# A nanobody against a BrnT family toxin

A tyrosine stands on one strand of this target, with an aspartate in the loop just before it and a spread of hydrophobic side chains on nearby strands. That surface, on a BrnT family toxin from Nostocales, is the site addressed here by a 118-residue nanobody.

Target sequence: MLESVNGFDWDKGNSAKCWNRVSKEEIEYLFQQSGVLIAPDIKHSQDEDRYLAIGISSQQKYIFVAFTLRNKQDEILIRPISARYMRDTEVQKYGQNFPKT

Starting nanobody: QVQLVESGGGLVQPGGSLRLSCVASGFTFNVITTNWFRQAPGKEREFVAGVDYVADKTYYADSVKGRFTVSRDDAKNTVYLQMNSLKPEDTGVYYCKRFQVPGGGSLWGQGTQVTVSS

Computed backbone of the complex, before any changes:
Amino acid sequence: MLESVNGFDWDKGNSAKCWNRVSKEEIEYLFQQSGVLIAPDIKHSQDEDRYLAIGISSQQKYIFVAFTLRNKQDEILIRPISARYMRDTEVQKYGQNFPKT
Amino acid sequence: QVQLVESGGGLVQPGGSLRLSCVASGFTFNVITTNWFRQAPGKEREFVAGVDYVADKTYYADSVKGRFTVSRDDAKNTVYLQMNSLKPEDTGVYYCKRFQVPGGGSLWGQGTQVTVSS
């Protein structure tokens, strides 16, 4: 568990965009949950594979995180690209596909 | 913890074949990739081939396309690398590397030696 604390690729290119909408801590918490849903991001997988992570944040809200993987120094890191809370309509529409709170 | 063990290496003549195995033990969750890398003495570790479990796709370095095939057996938590038409430049220690969530980070095996020599 704790050995993965530095498993993320954050820099100026992605941090402000993500953290203005969903905090760094909430994004990282999502990837530590066994109930996280991981799906391909078909629309954006032409140049590199992109994925969607969907689940519940530490604040008990559903969030989407688009991410890719980066190889750095013999490590594979999660690089979040965008993050947002799910809208109420999305939660109602897709909520039956997620674990209950 | 998850542990990876590679096996199936050995000495083979040019043109020969070997099949490597990468067996994972321990708790598994959302596995995203398992990739094969190789390292020759004095050189950097390089990507060889891999599988993306989420996209259900396989990927190959240009140097091995058409000669190597990666496959998986999810019931055994095993990924295979079938290496055909082996060349002396394929010589090196072969490692598998797995990425899963939760758990984070990369998991490496200890490696298996492949030697292609006449």

Structures and outcomes are all computed, not measured, with the effect of each replacement inferred from how favorably a prediction rates the interface. Numbering runs sequentially along each chain and follows no antibody scheme.

Of the nanobody's binding loops, CDR2 meets the target's Tyr51 and Asp49, CDR1 lies against Ile38, and CDR3 reaches Phe31, Leu69, Ile76 and Ile78. Each step alters the incumbent, the best design so far, and is compared with it.

## The CDR3 and CDR1 loops

What happens when the binder's glycine 104 is changed to aspartate? The variant is predicted to bind far more weakly, and the incumbent stays. Gly104, in CDR3, only grazes the target's Ser4, and the variant has no reliable placement from which to read new contacts. Glycine allows backbone shapes that other residues resist, so the loop may need that freedom, or the added charge may sit badly near the target's Glu3 and Glu75.

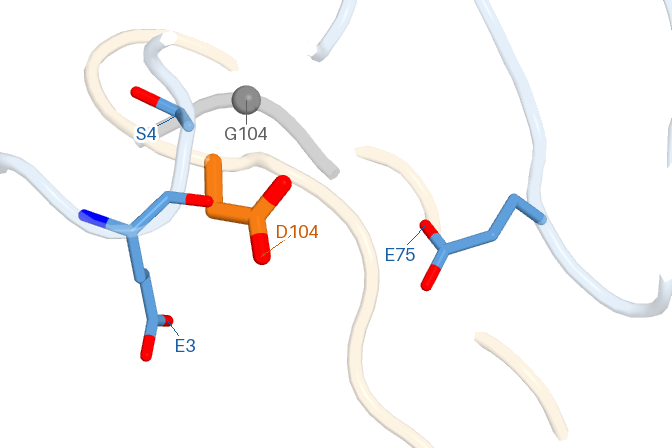
Glycine 104 to aspartate, laid onto the incumbent's pose near Glu3, Ser4 and Glu75, with the old residue gray, the new one orange and target residues blue. Each close-up shows one of several predicted models, with close polar atoms joined by dashes; the description keeps to bonds found in a majority of the models.

How does valine 101 to arginine fare, also in CDR3? This replacement is predicted to be severely damaging and is dropped. Val101 rests against the target's Phe31, while the arginine variant cannot be placed with confidence. A long, charged side chain is probably a poor match for these greasy surroundings.

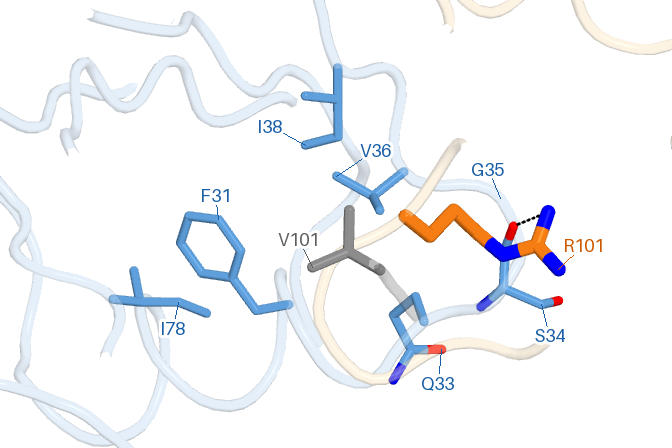
Valine 101 to arginine, with the target's Phe31, Val36, Ile38 and Ile78.

What comes of asparagine 30 to phenylalanine in CDR1, together with leucine 107 to phenylalanine in CDR3? Predicted binding is much weaker, so neither is kept. The binder's Asn30 hydrogen-bonds to the backbone of the target's Val36 and leans on Ile38, whereas Leu107 only brushes the target's Glu3. No dependable complex emerges for the variant. A phenylalanine side chain cannot make that bond, which is a plausible cause, but the two replacements cannot be separated.

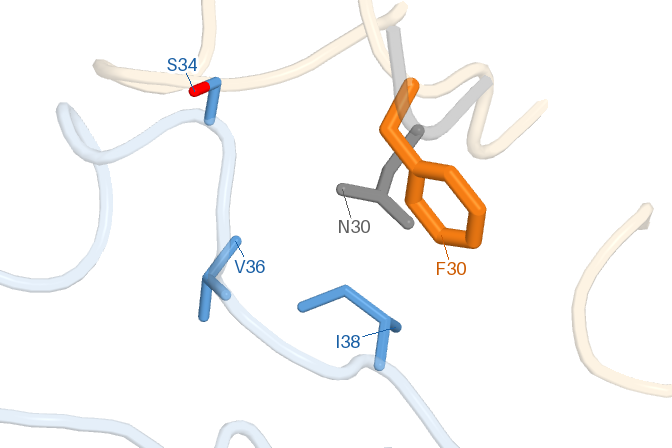
Asparagine 30 to phenylalanine, laid onto the incumbent's pose beside the target's Ser34, Val36 and Ile38.

What follows from proline 102 to glycine with glycine 103 to arginine? Together they are predicted to be highly damaging, and the incumbent stands. In CDR3, Pro102 lies along the target's Gln32, Gln33 and Ser34, and the backbone of Gly103 hydrogen-bonds to the target's Ser4. The variant's position is uncertain. Loosening one residue while restricting the next could reshape the turn that presents these contacts.

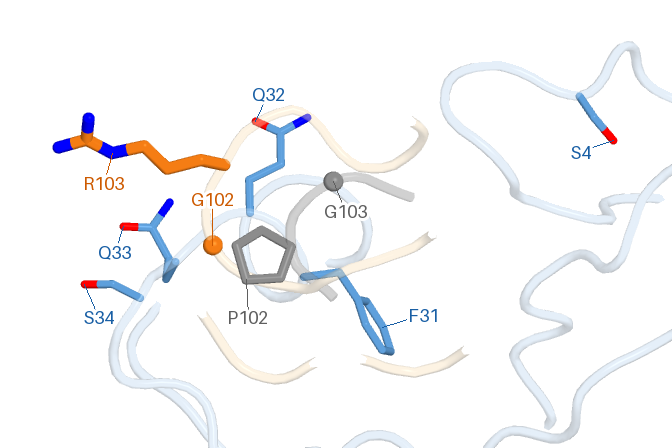
Proline 102 to glycine and glycine 103 to arginine, with the target's Ser4, Gln32, Gln33 and Ser34.

And asparagine 30 to leucine, paired with valine 101 to phenylalanine? This pair is predicted to bind far more weakly and is set aside. Its docking is too doubtful to show what becomes of the contacts with the target's Val36, Ile38 and Phe31. Leucine is close to asparagine in size but lacks the polar amide, and a ring at 101 may crowd Phe31. Either could be responsible.

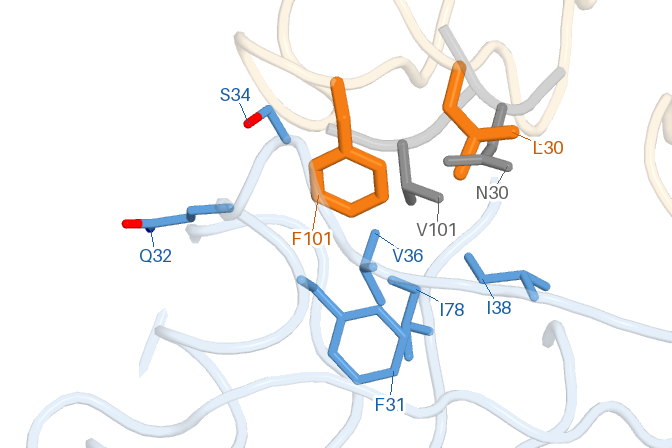
Asparagine 30 to leucine and valine 101 to phenylalanine, with the target's Phe31, Val36, Ile38 and Ile78.

## CDR2 and the flanks of CDR3

What does aspartate 52 to glycine do in CDR2? It is predicted to be very damaging and is not retained. The binder's Asp52 sits near the like charge of the target's Asp49, but it also nestles against the target's Tyr51 and hydrogen-bonds to it. With glycine, no trustworthy arrangement is found. The tyrosine contact seems to be worth more than relief from the repulsion.

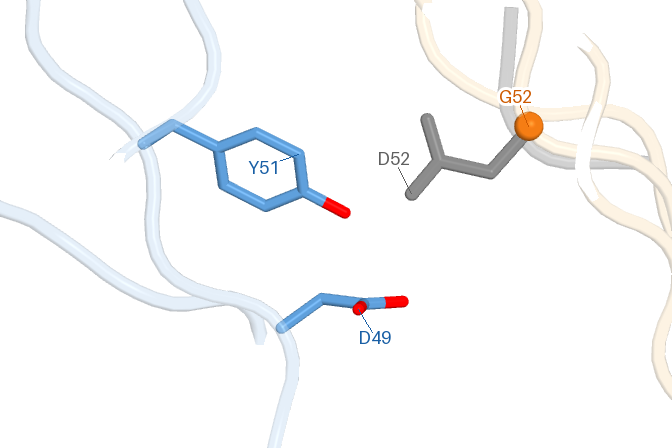
Aspartate 52 to glycine, laid onto the incumbent's pose beside the target's Asp49 and Tyr51.

How do tyrosine 59 to glycine and serine 106 to glutamate fare together? The design is predicted to bind much more weakly, leaving the incumbent in place. Tyr59, in CDR2, hydrogen-bonds to the target's Asp49. Ser106, in CDR3, touches the target's Ile76 and bonds to its backbone. The variant has no credible fit. Glycine removes one bonding group, while glutamate brings negative charge near the target's Asp74 and Glu75, and their separate costs are unknown.

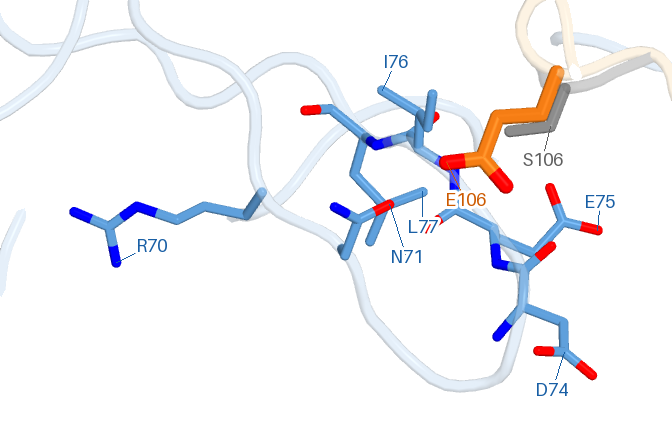
Serine 106 to glutamate, laid onto the incumbent's pose near the target's Asp74, Glu75 and Ile76.

What about aspartate 52 to arginine? A large loss of binding is predicted, and Asp52 stays. Reversing the charge might in principle attract the target's Asp49, yet the variant finds no convincing position. As with glycine, the likely trouble is losing a short hydrogen-bond acceptor fitted against the target's Tyr51.

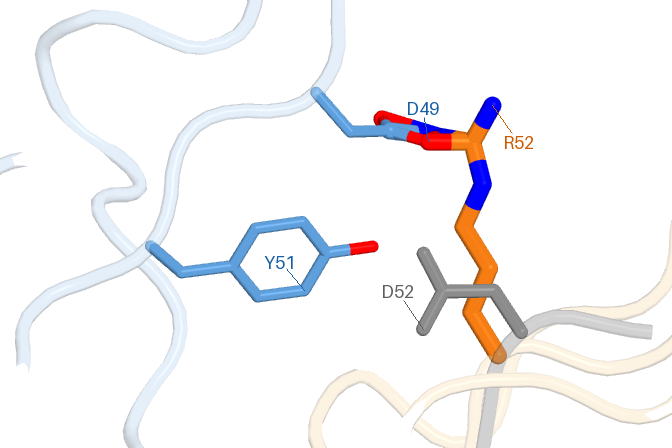
Aspartate 52 to arginine, with the target's Asp49 and Tyr51.

What is the effect of proline 102 to arginine? On its own, it is predicted to be strongly damaging and is discarded. Pro102 fits against the target's stretch from Gln32 to Ser34, and no firm model of the arginine complex is obtained. Since glycine here also accompanies a large predicted loss, the compact, rigid proline ring may be what holds the turn in shape.

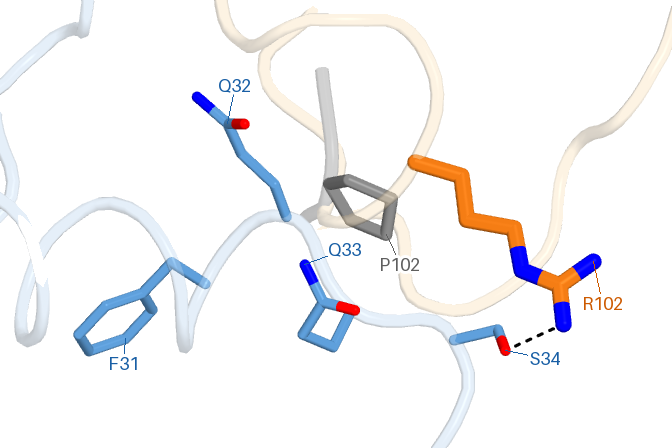
Proline 102 to arginine, with the target's Phe31, Gln32, Gln33 and Ser34.

What happens with alanine 55 to arginine in CDR2? The variant is predicted to bind more tightly and becomes the incumbent. Ala55 makes no lasting contact, whereas Arg55 lies against the target's Asp49 and Tyr51 and forms a salt bridge with Asp49. Elsewhere, the binder's framework Trp108 loses its hydrogen bond to the backbone of the target's Asp74. Unlike arginine at 52, this one supplies positive charge while leaving Asp52 in place, which probably explains the difference.

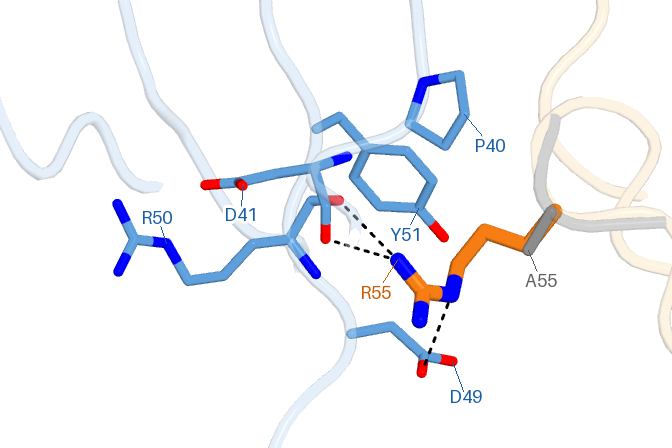
Alanine 55 to arginine, with the target's Pro40, Asp49, Arg50 and Tyr51.

## The hydrophobic face of the strands

How does the design respond to phenylalanine 99 to leucine in CDR3? It is predicted to bind more weakly, so the phenylalanine remains. Phe99 covers the target's Leu69, Ile76 and Ile78. Leucine still meets Leu69 and Ile76 but no longer reaches Ile78, suggesting that size matters here as well as hydrophobicity.

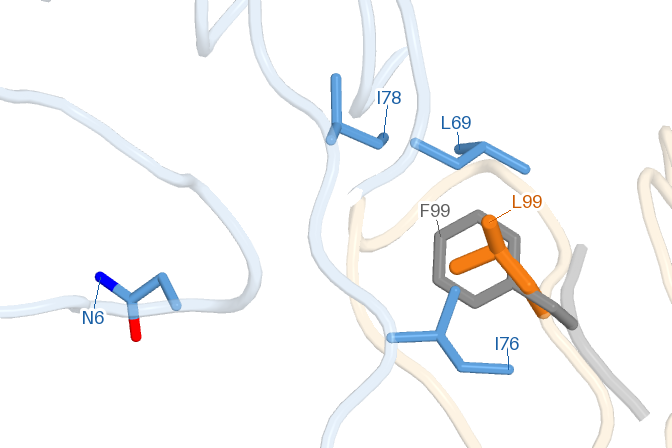
Phenylalanine 99 to leucine, with the target's Leu69, Ile76 and Ile78.

What do valine 101 to isoleucine and glycine 105 to serine do together? The pair is predicted to be advantageous, and both join Arg55 in the incumbent. Valine touches the target's Phe31, while isoleucine reaches Ile38, Phe67 and Ile78 as well. Gly105 has no steady partner, but Ser105 hydrogen-bonds to the backbone of the target's Ile76. Meanwhile the binder's Ile32 loses contact with Phe67. A slightly longer branched side chain may fill a hollow that suits neither arginine nor, perhaps, phenylalanine, although the gain belongs to the pair.

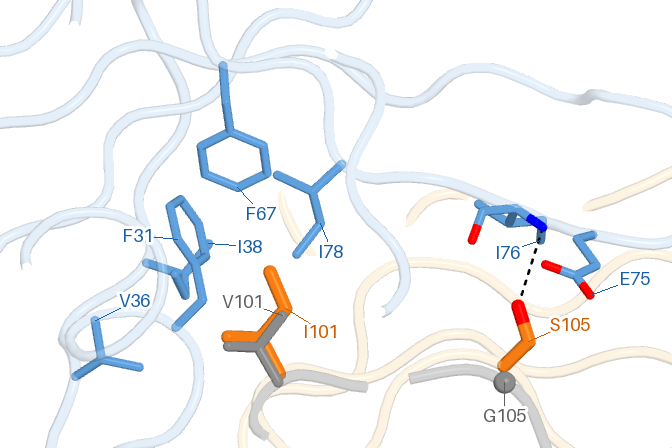
Valine 101 to isoleucine and glycine 105 to serine, with the target's Phe31, Ile38, Phe67, Ile76 and Ile78.

What results from valine 54 to methionine plus proline 102 to serine? Binding is predicted to be far weaker, and neither is carried forward. Val54, in CDR2, sits against the target's Ala39, Pro40 and Tyr51, and Pro102 lines Gln32 to Ser34. How the variant would dock is unresolved. The result agrees with the other replacements of Pro102, so it says little about methionine itself.

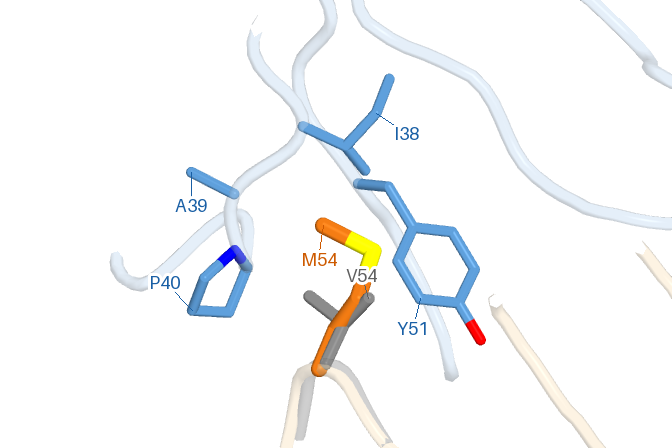
Valine 54 to methionine, laid onto the incumbent's pose beside the target's Ile38, Ala39, Pro40 and Tyr51.

## CDR1 and the near side of CDR3

What does threonine 33 to leucine change in CDR1? It is predicted to be tolerated, with binding about the same, and the incumbent is unchanged. Thr33 only skims the target's Tyr51, Leu69 and Ile76, while leucine settles against Leu69. This hydrophobic contact brings no evident benefit by itself.

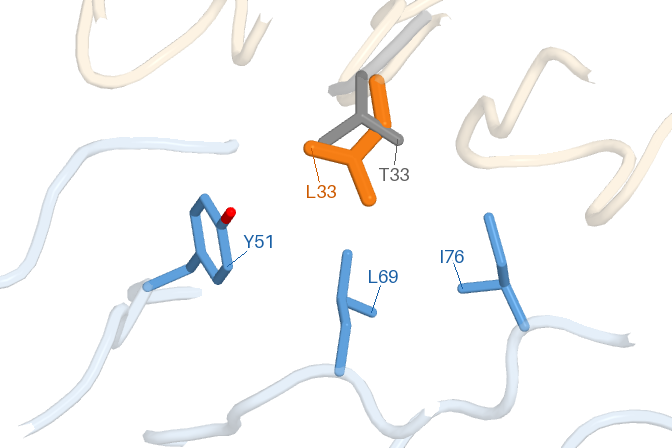
Threonine 33 to leucine, with the target's Tyr51, Leu69 and Ile76.

How does glutamine 100 to glutamate fare in CDR3? The variant is predicted to bind much more weakly and is not adopted. Neither residue holds a steady contact with the target, yet the nanobody shifts position and its Ile32 comes away from the target's Leu69. The contacts do not explain so large a loss.

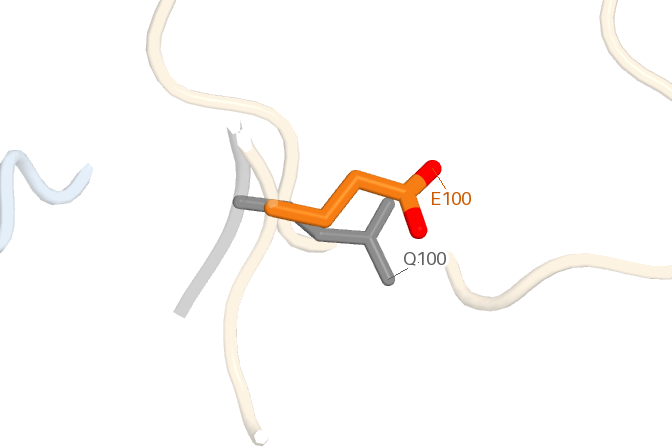
Glutamine 100 to glutamate, with the old binder laid onto the new pose and no target residue near enough to draw.

What of asparagine 30 to serine combined with aspartate 52 to serine? These are predicted to be severely damaging, and the incumbent holds. The original residues bond to the target's Val36 backbone and Tyr51, respectively, and the variant cannot be reliably positioned. Serine can hydrogen-bond but may be too short to stand in at either site, though neither replacement is tested alone.

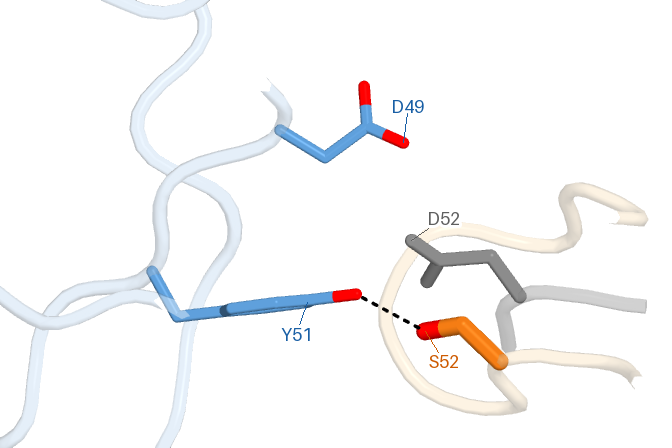
Aspartate 52 to serine, with the target's Asp49 and Tyr51.

What happens when threonine 33 to leucine and glutamine 100 to glutamate come together? The combination is predicted to bind more tightly, and both enter the incumbent. Leu33 again rests on the target's Leu69, and the backbone of Glu100 now hydrogen-bonds to the target's Asn6. The binder's Ile32 lets go of Leu69, as it does with glutamate alone, so leucine may compensate for that loss. This is only an inference, but neither single result foretells the pair's.

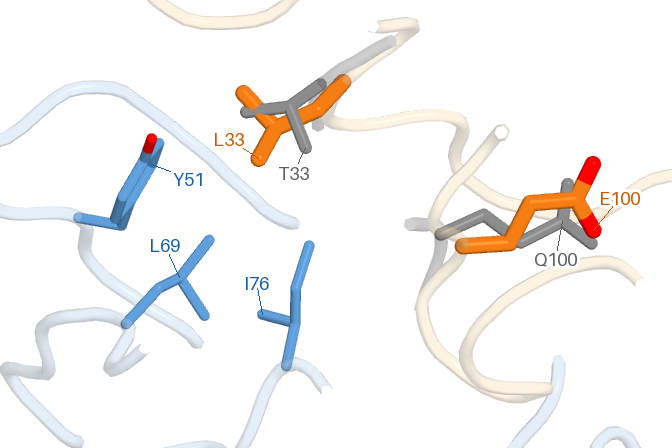
Threonine 33 to leucine and glutamine 100 to glutamate, with the target's Tyr51, Leu69 and Ile76.

## The assembled interface

The best design overall carries Leu33, Arg55, Glu100, Ile101 and Ser105. It is predicted to bind far more tightly than the starting nanobody, with a confidently modelled interface.

Final nanobody: QVQLVESGGGLVQPGGSLRLSCVASGFTFNVILTNWFRQAPGKEREFVAGVDYVRDKTYYADSVKGRFTVSRDDAKNTVYLQMNSLKPEDTGVYYCKRFEIPGGSSLWGQGTQVTVSS

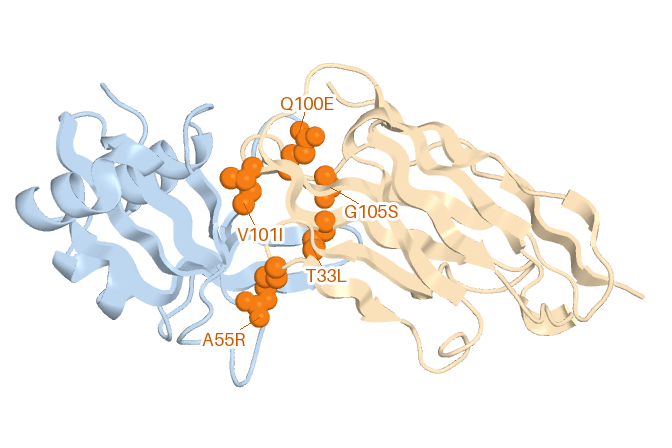
The final complex, with the target pale blue, the binder pale orange and side chains that differ from the start as orange spheres.

## What this target wants

Around the target's Asp49 and Tyr51, the predictions favor keeping the binder's Asp52 and placing positive charge at 55. In the final model, the binder's Arg55 and Lys57 both form salt bridges to Asp49, and Tyr59 hydrogen-bonds to it. Arg55 also bonds to the target's Ser45 and the backbone of Arg50, while Val54 rests against Tyr51.

On the hydrophobic face, they favor an aromatic ring at binder position 99, over the target's Leu69 and Ile76, and a branched aliphatic side chain at 101, among Phe31, Ile38, Phe67 and Ile78. Isoleucine there is supported only alongside Ser105, whose hydrogen bond does not persist in the final model. Leu33 and Glu100 are favored as a pair.

The predictions also favor preserving the binder's Pro102 and Gly104 and, on evidence from paired replacements only, Asn30 and Gly103. They argue against arginine at 52, 101 or 102, glycine at 52, leucine at 99, aspartate at 104, and glutamate at 100 without leucine at 33.